Client: Here are my target, an EthD domain-containing protein from Candidatus Schekmanbacteria, and a starting nanobody.

Target: MLNIIVCYRLKPEVTNEEYEKYFKQEKYPLVMSFPSVNTFKLNRVMETLEGKGTADYVGVLEIESLASYQRDRETIEFQEFLSKWITFVEPSSINVSYVEEVRI

Nanobody: QVQLQESGGGLVQAGGSLRLSCAASGNIDSILGEGWYRQAPGKEREFVASILEGDLIFYADSVKGRFTISRDNAKNTVYLQMNSLKPEDTAVYYCAVPVRIGRSTRKPETYWGQGTQVTVSS

Predicted structure:
Amino acid sequence: MLNIIVCYRLKPEVTNEEYEKYFKQEKYPLVMSFPSVNTFKLNRVMETLEGKGTADYVGVLEIESLASYQRDRETIEFQEFLSKWITFVEPSSINVSYVEEVRI
Amino acid sequence: QVQLQESGGGLVQAGGSLRLSCAASGNIDSILGEGWYRQAPGKEREFVASILEGDLIFYADSVKGRFTISRDNAKNTVYLQMNSLKPEDTAVYYCAVPVRIGRSTRKPETYWGQGTQVTVSS
Repeated sequence: MLNIIVCYRLKPEVTNEEYEKYFKQEKYPLVMSFPSVNTFKLNRVMETLEGKGTADYVGVLEIESLASYQRDRETIEFQEFLSKWITFVEPSSINVSYVEEVRI
Repeated sequence: QVQLQESGGGLVQAGGSLRLSCAASGNIDSILGEGWYRQAPGKEREFVASILEGDLIFYADSVKGRFTISRDNAKNTVYLQMNSLKPEDTAVYYCAVPVRIGRSTRKPETYWGQGTQVTVSS
């Protein structure tokens, strides 16, 4: 299973309620419209159990392939999405990883 | 309103370099980032590179390692340094600026420059 893991904090002036409204109304439908995206789940960090918290949200995107995801990223629609999304989040907090499940 | 002024295009031999500039003015607080796209004759416009808030940078696979996008915040200007140019890079290059209209849920609108010709001869 091939996934993109996206971790970030919201800007101080953005509430969880405002961001989750944007996610439900705009981000989720738009991200699911890209050909490479099979599933998209958003996780709100409720509490940091150990260490210093570095994220407010963890997004998990199941993709067909990194190559197909890169083609989606090169579209104007994807770039416009990014420019809107960045208005809600602290850019210095963004961490994006391409990951593969380690089974067993 | 946002006004864009592109410069830096021209004719160059294969293997050469050019530096494109896109200066933005007007309602600068509404600018969400800046990108470059290109269109060769008979082809669709394609993404080249972008730089968003927080210096988040993206490149098309076809230019990665050869092109570098950067920003001078004091001048509100974004540069595209194009090295190791190939005839396949010949195109009209367009600066694109997504602009926010308030904090509404509306999609950003993108302002486009008029384009600057880059021609790479063999």

How does it sit?

Consultant: Every structure and change in binding here comes from computation, not experiment. Numbering is sequential along each chain, not by an antibody scheme.

The nanobody lies against a mostly helical surface. Its framework residues Y37 and W112 rest on target I76, with F47 against target E74 and Q79. In CDR2, S50 hydrogen-bonds to target Q79, L52 and F58 meet target L82, and E53 forms a salt bridge with target K11. L32 in CDR1 covers target S83 and T87, while T110 in CDR3 hydrogen-bonds to target E80.

Client: What does G54D/S104K do in the opening round?

Consultant: It ranks worse, so the start remains the incumbent. In CDR2, D54 leans on target P91, which glycine only grazed, but neighboring E53 loses that contact. The binder's Y59 also loses its backbone hydrogen bond to target Q70. Position 104 in CDR3 has no stable partner either way. A second acid beside E53 may unsettle the loop.

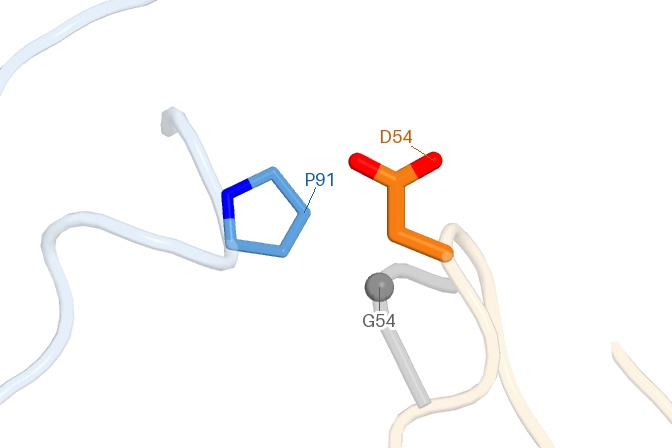
G54D beside target P91, with the old side chain gray, the new one orange and target residues blue. Here and below, any dashes link polar atoms that lie close in one sampled model; the description keeps to bonds found in a majority of the models.

Client: And F58V/G102D?

Consultant: That ranks better and becomes the incumbent. The smaller V58 keeps target R73 but gives up L82, and position 102 in CDR3 stays clear of the target. The binder's L32 and R100 also release target T87. These losses don't explain the gain.

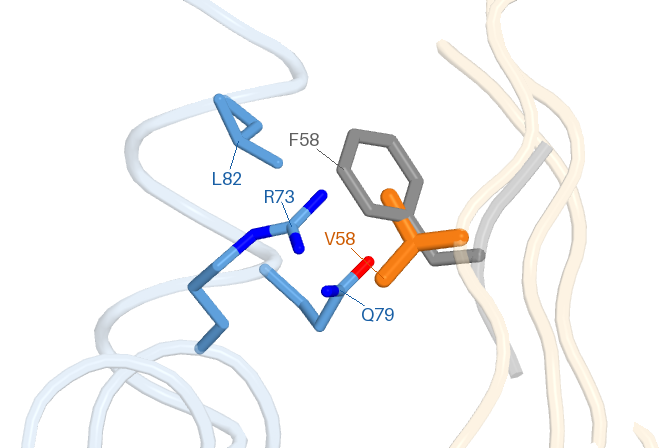
F58V with target R73, Q79 and L82.

Client: How about S50G/L52V/E53D/G54D, all in CDR2?

Consultant: It is far inferior by the score, with no reliable placement on the target. Previously, S50 bonded to target Q79, L52 lay against L82 and S83, and E53 paired with K11. Shortening all three may put those partners out of reach, but the cause can't be isolated.

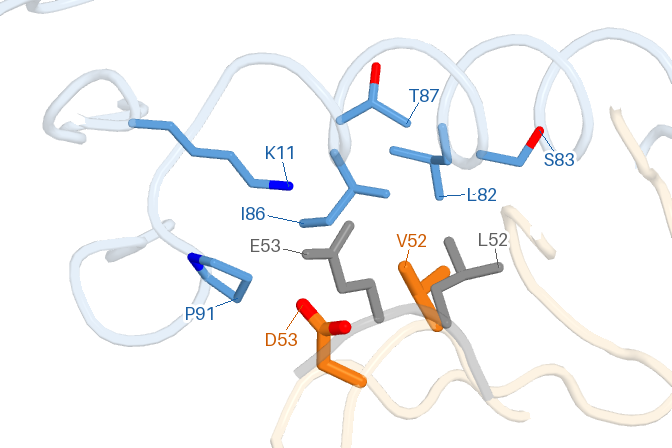
L52V and E53D laid onto the earlier design's pose, with target K11, L82, S83, I86, T87 and P91.

Client: What about Y59W/S104D/P108S?

Consultant: This is predicted to weaken binding. W59 in CDR2 keeps the bond to target Q70, which uses the binder's backbone. In CDR3, D104 and S108 both miss target K84, which proline had rested against. Nearby R106 exchanges its backbone bond to K84 for contacts with target E18, T87 and F88, apparently without making up the loss.

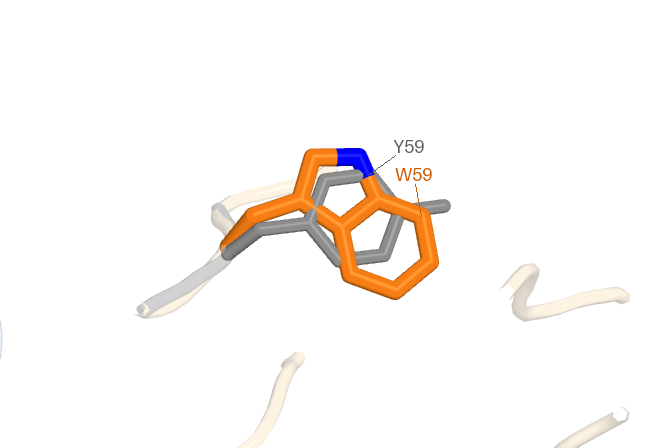
Y59W, with no target residue close enough to be drawn.

Client: Next is E53Y/V58Y/R106Q/T110Y.

Consultant: The variant ranks worse. Y53 still touches target P91 but cannot form a salt bridge with K11, and Y58 simply retains R73. Q106 loses the backbone bond to target K84, while Y110 lies against I76 and E80 without threonine's hydrogen bond. Framework Y37 also leaves target I76, so the added rings may fit poorly.

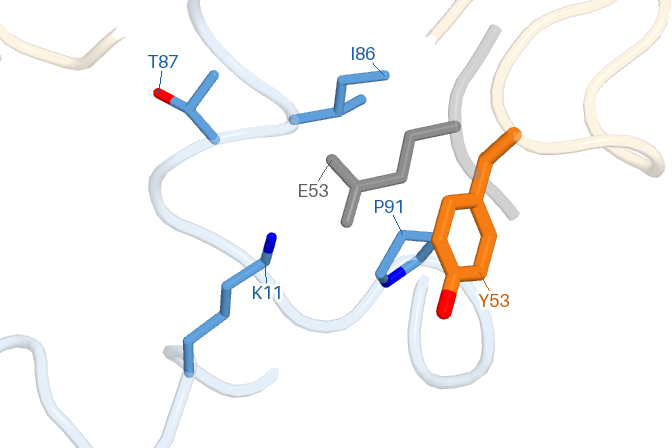
E53Y with target K11, I86, T87 and P91.

Client: And E53I/T105S?

Consultant: That ranks far worse. I53 keeps target I86 and P91 but forfeits the salt bridge, and S105 in CDR3 loses threonine's faint contacts. The binder's R106 and T110 also lose their bonds to target K84 and E80, though R106 gains E18. The cost may be spread across both loops.

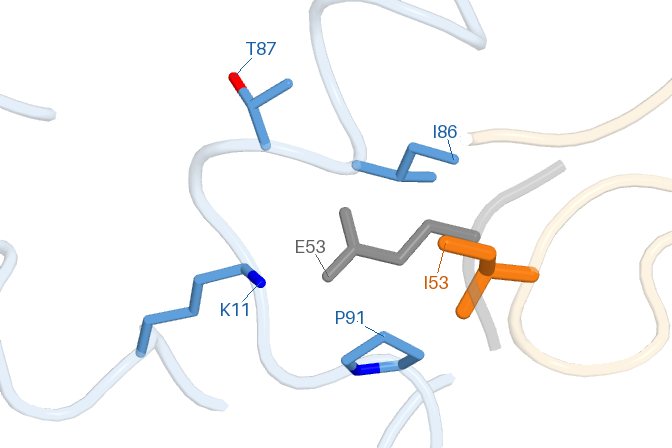
E53I with target K11, I86, T87 and P91.

Client: What happens with G33N/V58M/P98I?

Consultant: It is superior by the score and takes over as incumbent. In CDR1, where glycine had no lasting contact, N33 hydrogen-bonds to target Q79 and S83. In CDR3, I98 spans target Q79, E80 and S83, whereas proline met only S83. M58 reaches target L82 as well as R73, and R106 engages target E18 and T87. An amide suits those polar partners, and larger nonpolar side chains plausibly fill gaps, but no single mutation can take the credit.

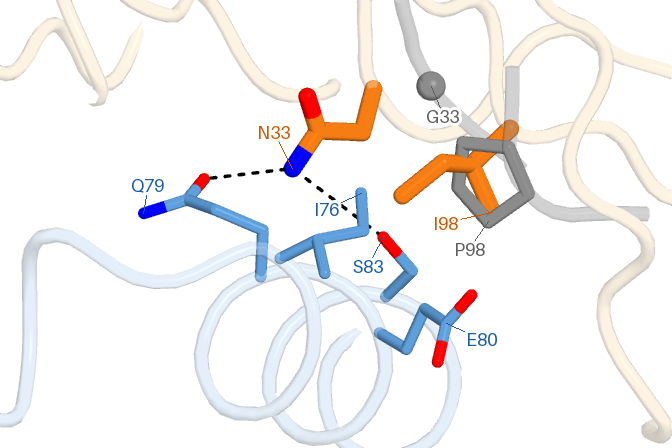
P98I and G33N with target I76, Q79, E80 and S83.

Client: How does L32Y/N33L/G54V/T110G fare?

Consultant: It is predicted to weaken binding greatly. Y32 covers the same target residues as leucine, and V54 finds no partner. L33 touches target Q79 but cannot hydrogen-bond through its side chain, while G110 abandons E80. The salt bridge to target K11 goes too. Removing so much polar pairing at once is a likely cause.

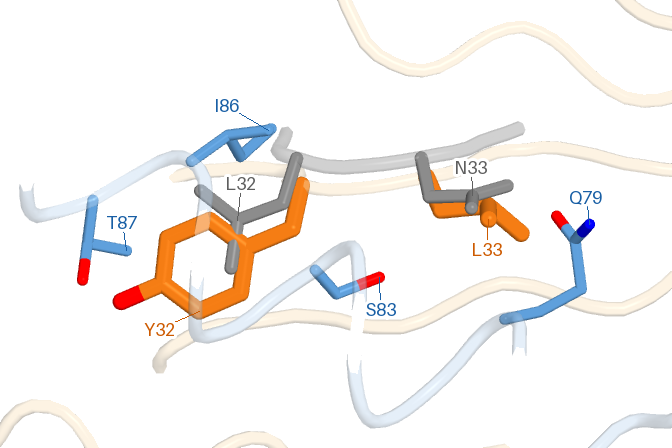
L32Y and N33L with target Q79, S83, I86 and T87.

Client: What of L32V/S50T/R100S/R106Y?

Consultant: It ranks about level, and the incumbent stays. V32 trades target T87 for I86, T50 touches Q79 without bonding, and position 100 remains marginal. Y106 rests on target E26, giving up arginine's links to E18, T87 and F88. A new salt bridge from binder R103 to target E13 may compensate.

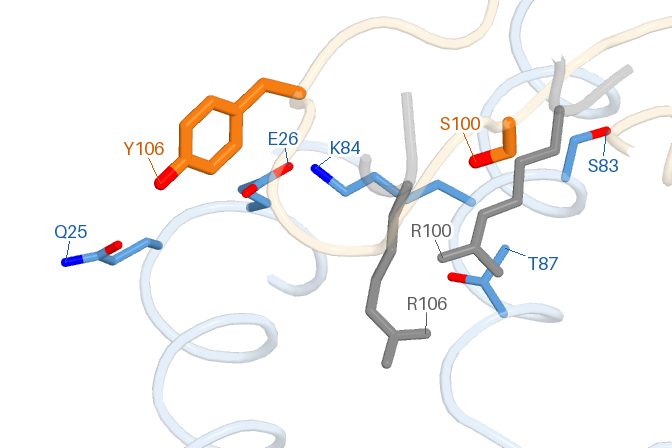
R106Y and R100S, with the old binder laid onto the new pose, near target Q25, E26, S83, K84 and T87.

Client: And L52N/G54E/P108R/T110I?

Consultant: This ranks far worse, and its docking is uncertain. L52 had covered target L82, P108 had met K84, and T110 had bonded to E80. A polar amide by leucine and a positive charge by lysine could both be unfavorable, but that is inference from the old pose.

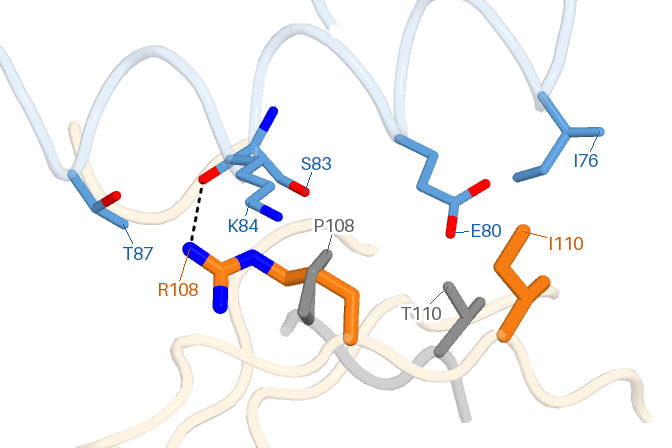
P108R and T110I with target I76, E80, S83, K84 and T87.

Client: What does E53V/D55G give?

Consultant: The score is essentially unchanged, so neither is kept. V53 swaps target K11 and P91 for nonpolar contact with I86, and position 55 in CDR2 has no regular partner before or after. The salt bridge therefore looks dispensable here.

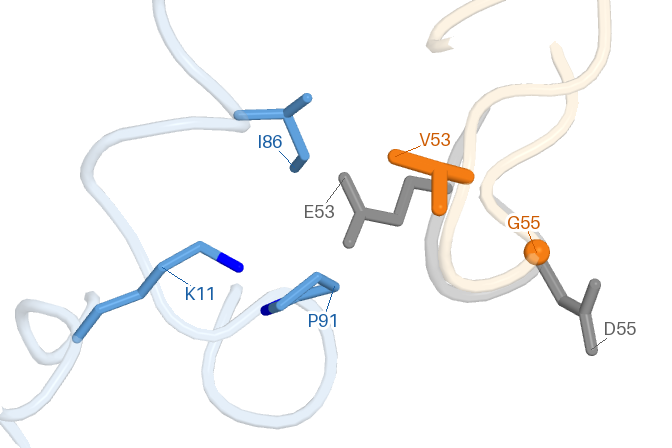
E53V and D55G with target K11, I86 and P91.

Client: How about L32V/N33D/L52I/I98L?

Consultant: The score is far inferior, and no dependable pose emerges. These mutations look conservative, but together they alter the side chains facing target Q79 through T87. Aspartate loses asparagine's hydrogen-bond donor and adds charge near target E80, while the others change branching. Any of them could contribute.

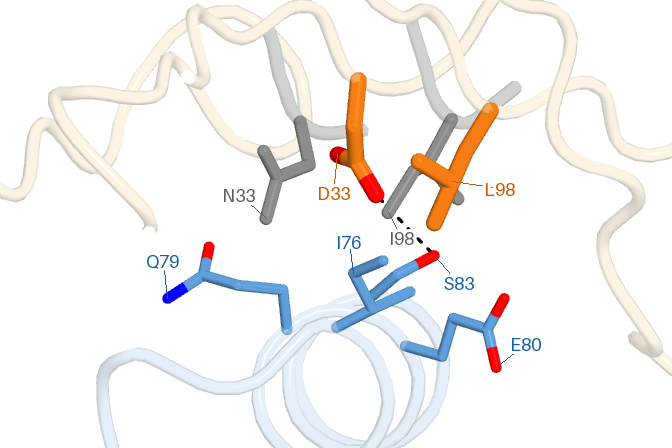
I98L and N33D with target I76, Q79, E80 and S83.

Client: And L56S/T110V?

Consultant: Predicted binding hardly moves, and the incumbent holds. S56 in CDR2 lets go of target I94. V110 replaces the hydrogen bond to target E80 with close contact to I76 and E80, and binder N33 loses its bond to S83. Valine resembles threonine in shape, which may be enough at 110.

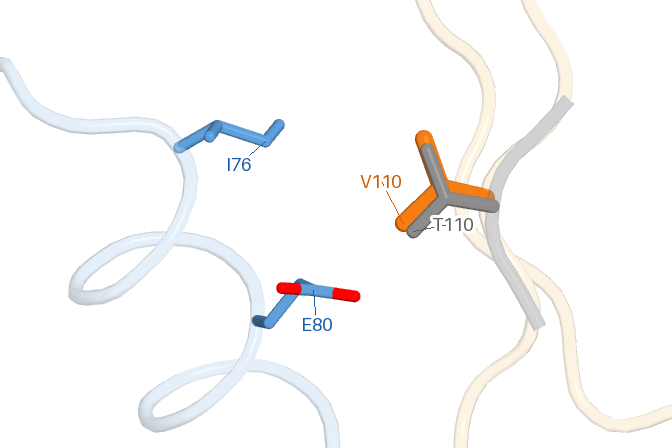
T110V with target I76 and E80.

Client: What about M58S/Y59H?

Consultant: It ties, roughly, and is not carried forward. S58 loses target R73 and L82, and H59 loses the backbone bond to Q70, only brushing E74. This edge of the interface seems tolerant.

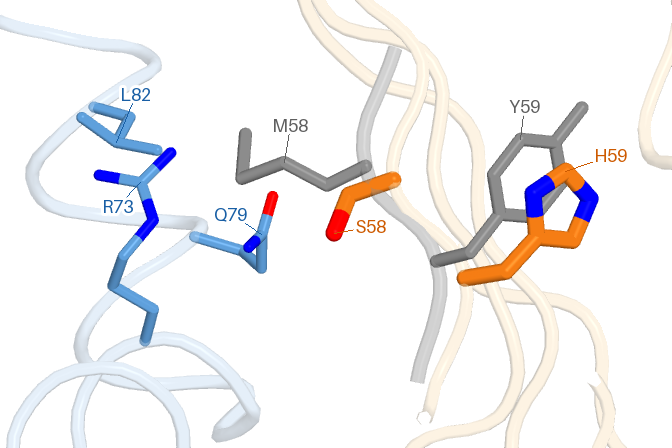
M58S and Y59H with target R73, Q79 and L82.

Client: How does S30D/R100L/T105S/P108I compare?

Consultant: It is predicted to strengthen binding and becomes the incumbent. L100 settles against target T87, which arginine only skimmed, and I108 contacts E80 where proline met K84. D30 in CDR1 stays off the target, and S105 just grazes K84. Binder M58 gains target F78, while E53 loses its salt bridge. Better nonpolar coverage by CDR3 is a plausible reason, though the mutations aren't separated.

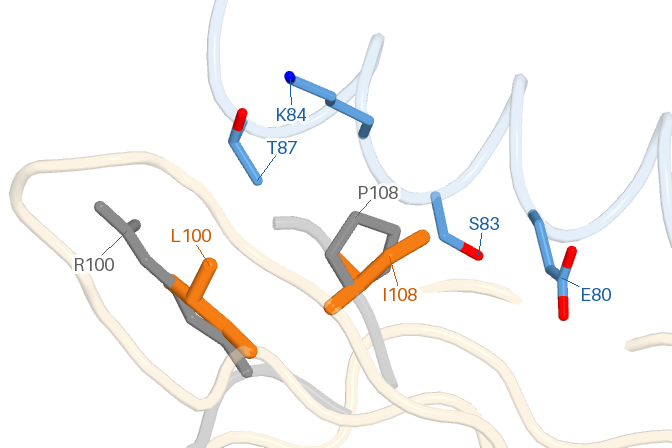
P108I and R100L with target E80, S83, K84 and T87.

Client: And L32F/R106I?

Consultant: That is inferior by the score. F32 shifts from target S83 to I86, keeping T87. I106 meets target K84 but surrenders arginine's salt bridge to E18, hydrogen bonds to T87 and contact with F88. Either that loss or the bulkier ring at 32 may be responsible.

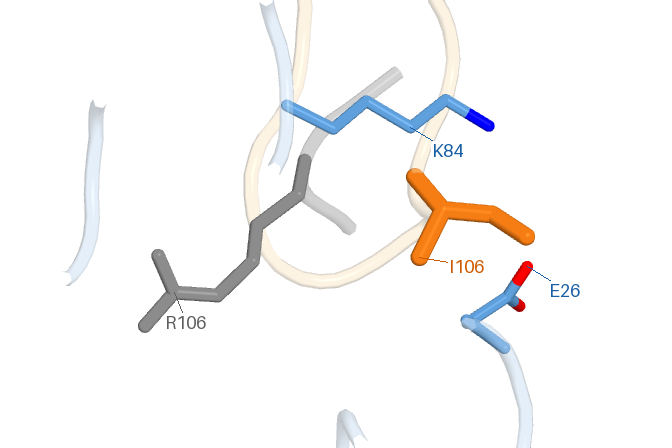
R106I, with the old binder laid onto the new pose, near target E26 and K84.

Client: What about E53I/M58N/I101V/S104P?

Consultant: It ranks about the same. I53 rests on target I86, which glutamate hardly reached, while N58 loosens the hold on R73 and loses F78. Positions 101 and 104 in CDR3 remain away from the target. E53I is tolerated here, so its earlier poor showing probably depended on context.

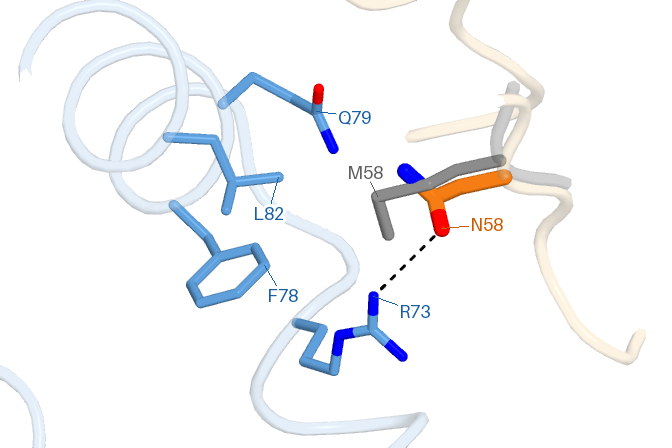
M58N with target R73, F78, Q79 and L82.

Client: Which design is best overall?

Consultant: The incumbent carrying S30D/G33N/F58M/P98I/R100L/G102D/T105S/P108I. It ranks far better than the start, with a confidently predicted interface.

Final sequence: QVQLQESGGGLVQAGGSLRLSCAASGNIDDILNEGWYRQAPGKEREFVASILEGDLIMYADSVKGRFTISRDNAKNTVYLQMNSLKPEDTAVYYCAVIVLIDRSSRKIETYWGQGTQVTVSS

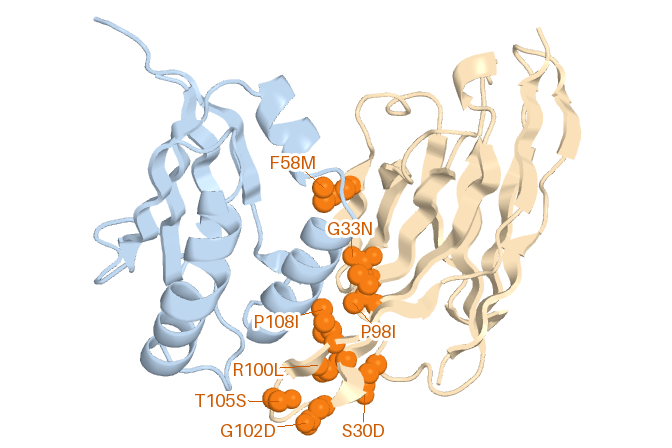
The whole final complex, with the target pale blue, the binder pale orange and side chains that differ from the start as orange spheres.

Client: So what does this target want from a binder?

Consultant: The predictions favor close coverage of its helical stretch from I76 to T87. At the center, they favor binder N33 and S50 hydrogen-bonding to target Q79, with N33 also reaching S83. Around these go aliphatic side chains: L32 and L100 at target T87, L52 at L82 and I86, and I98 and I108 at E80. Framework Y37, F47 and W112 supply aromatic support over target E74, I76 and Q79.

Arginine at binder position 106 suits target E18 and T87, although one variant holds level without it. Position 110 accepts threonine or valine, 53 and 58 are fairly forgiving, and the salt bridge to target K11 appears optional.

The predictions argue against aromatics at 32 and against replacing N33, L52 or G54. Every such variant ranks worse, but each carries other mutations, so these are cautions rather than isolated effects.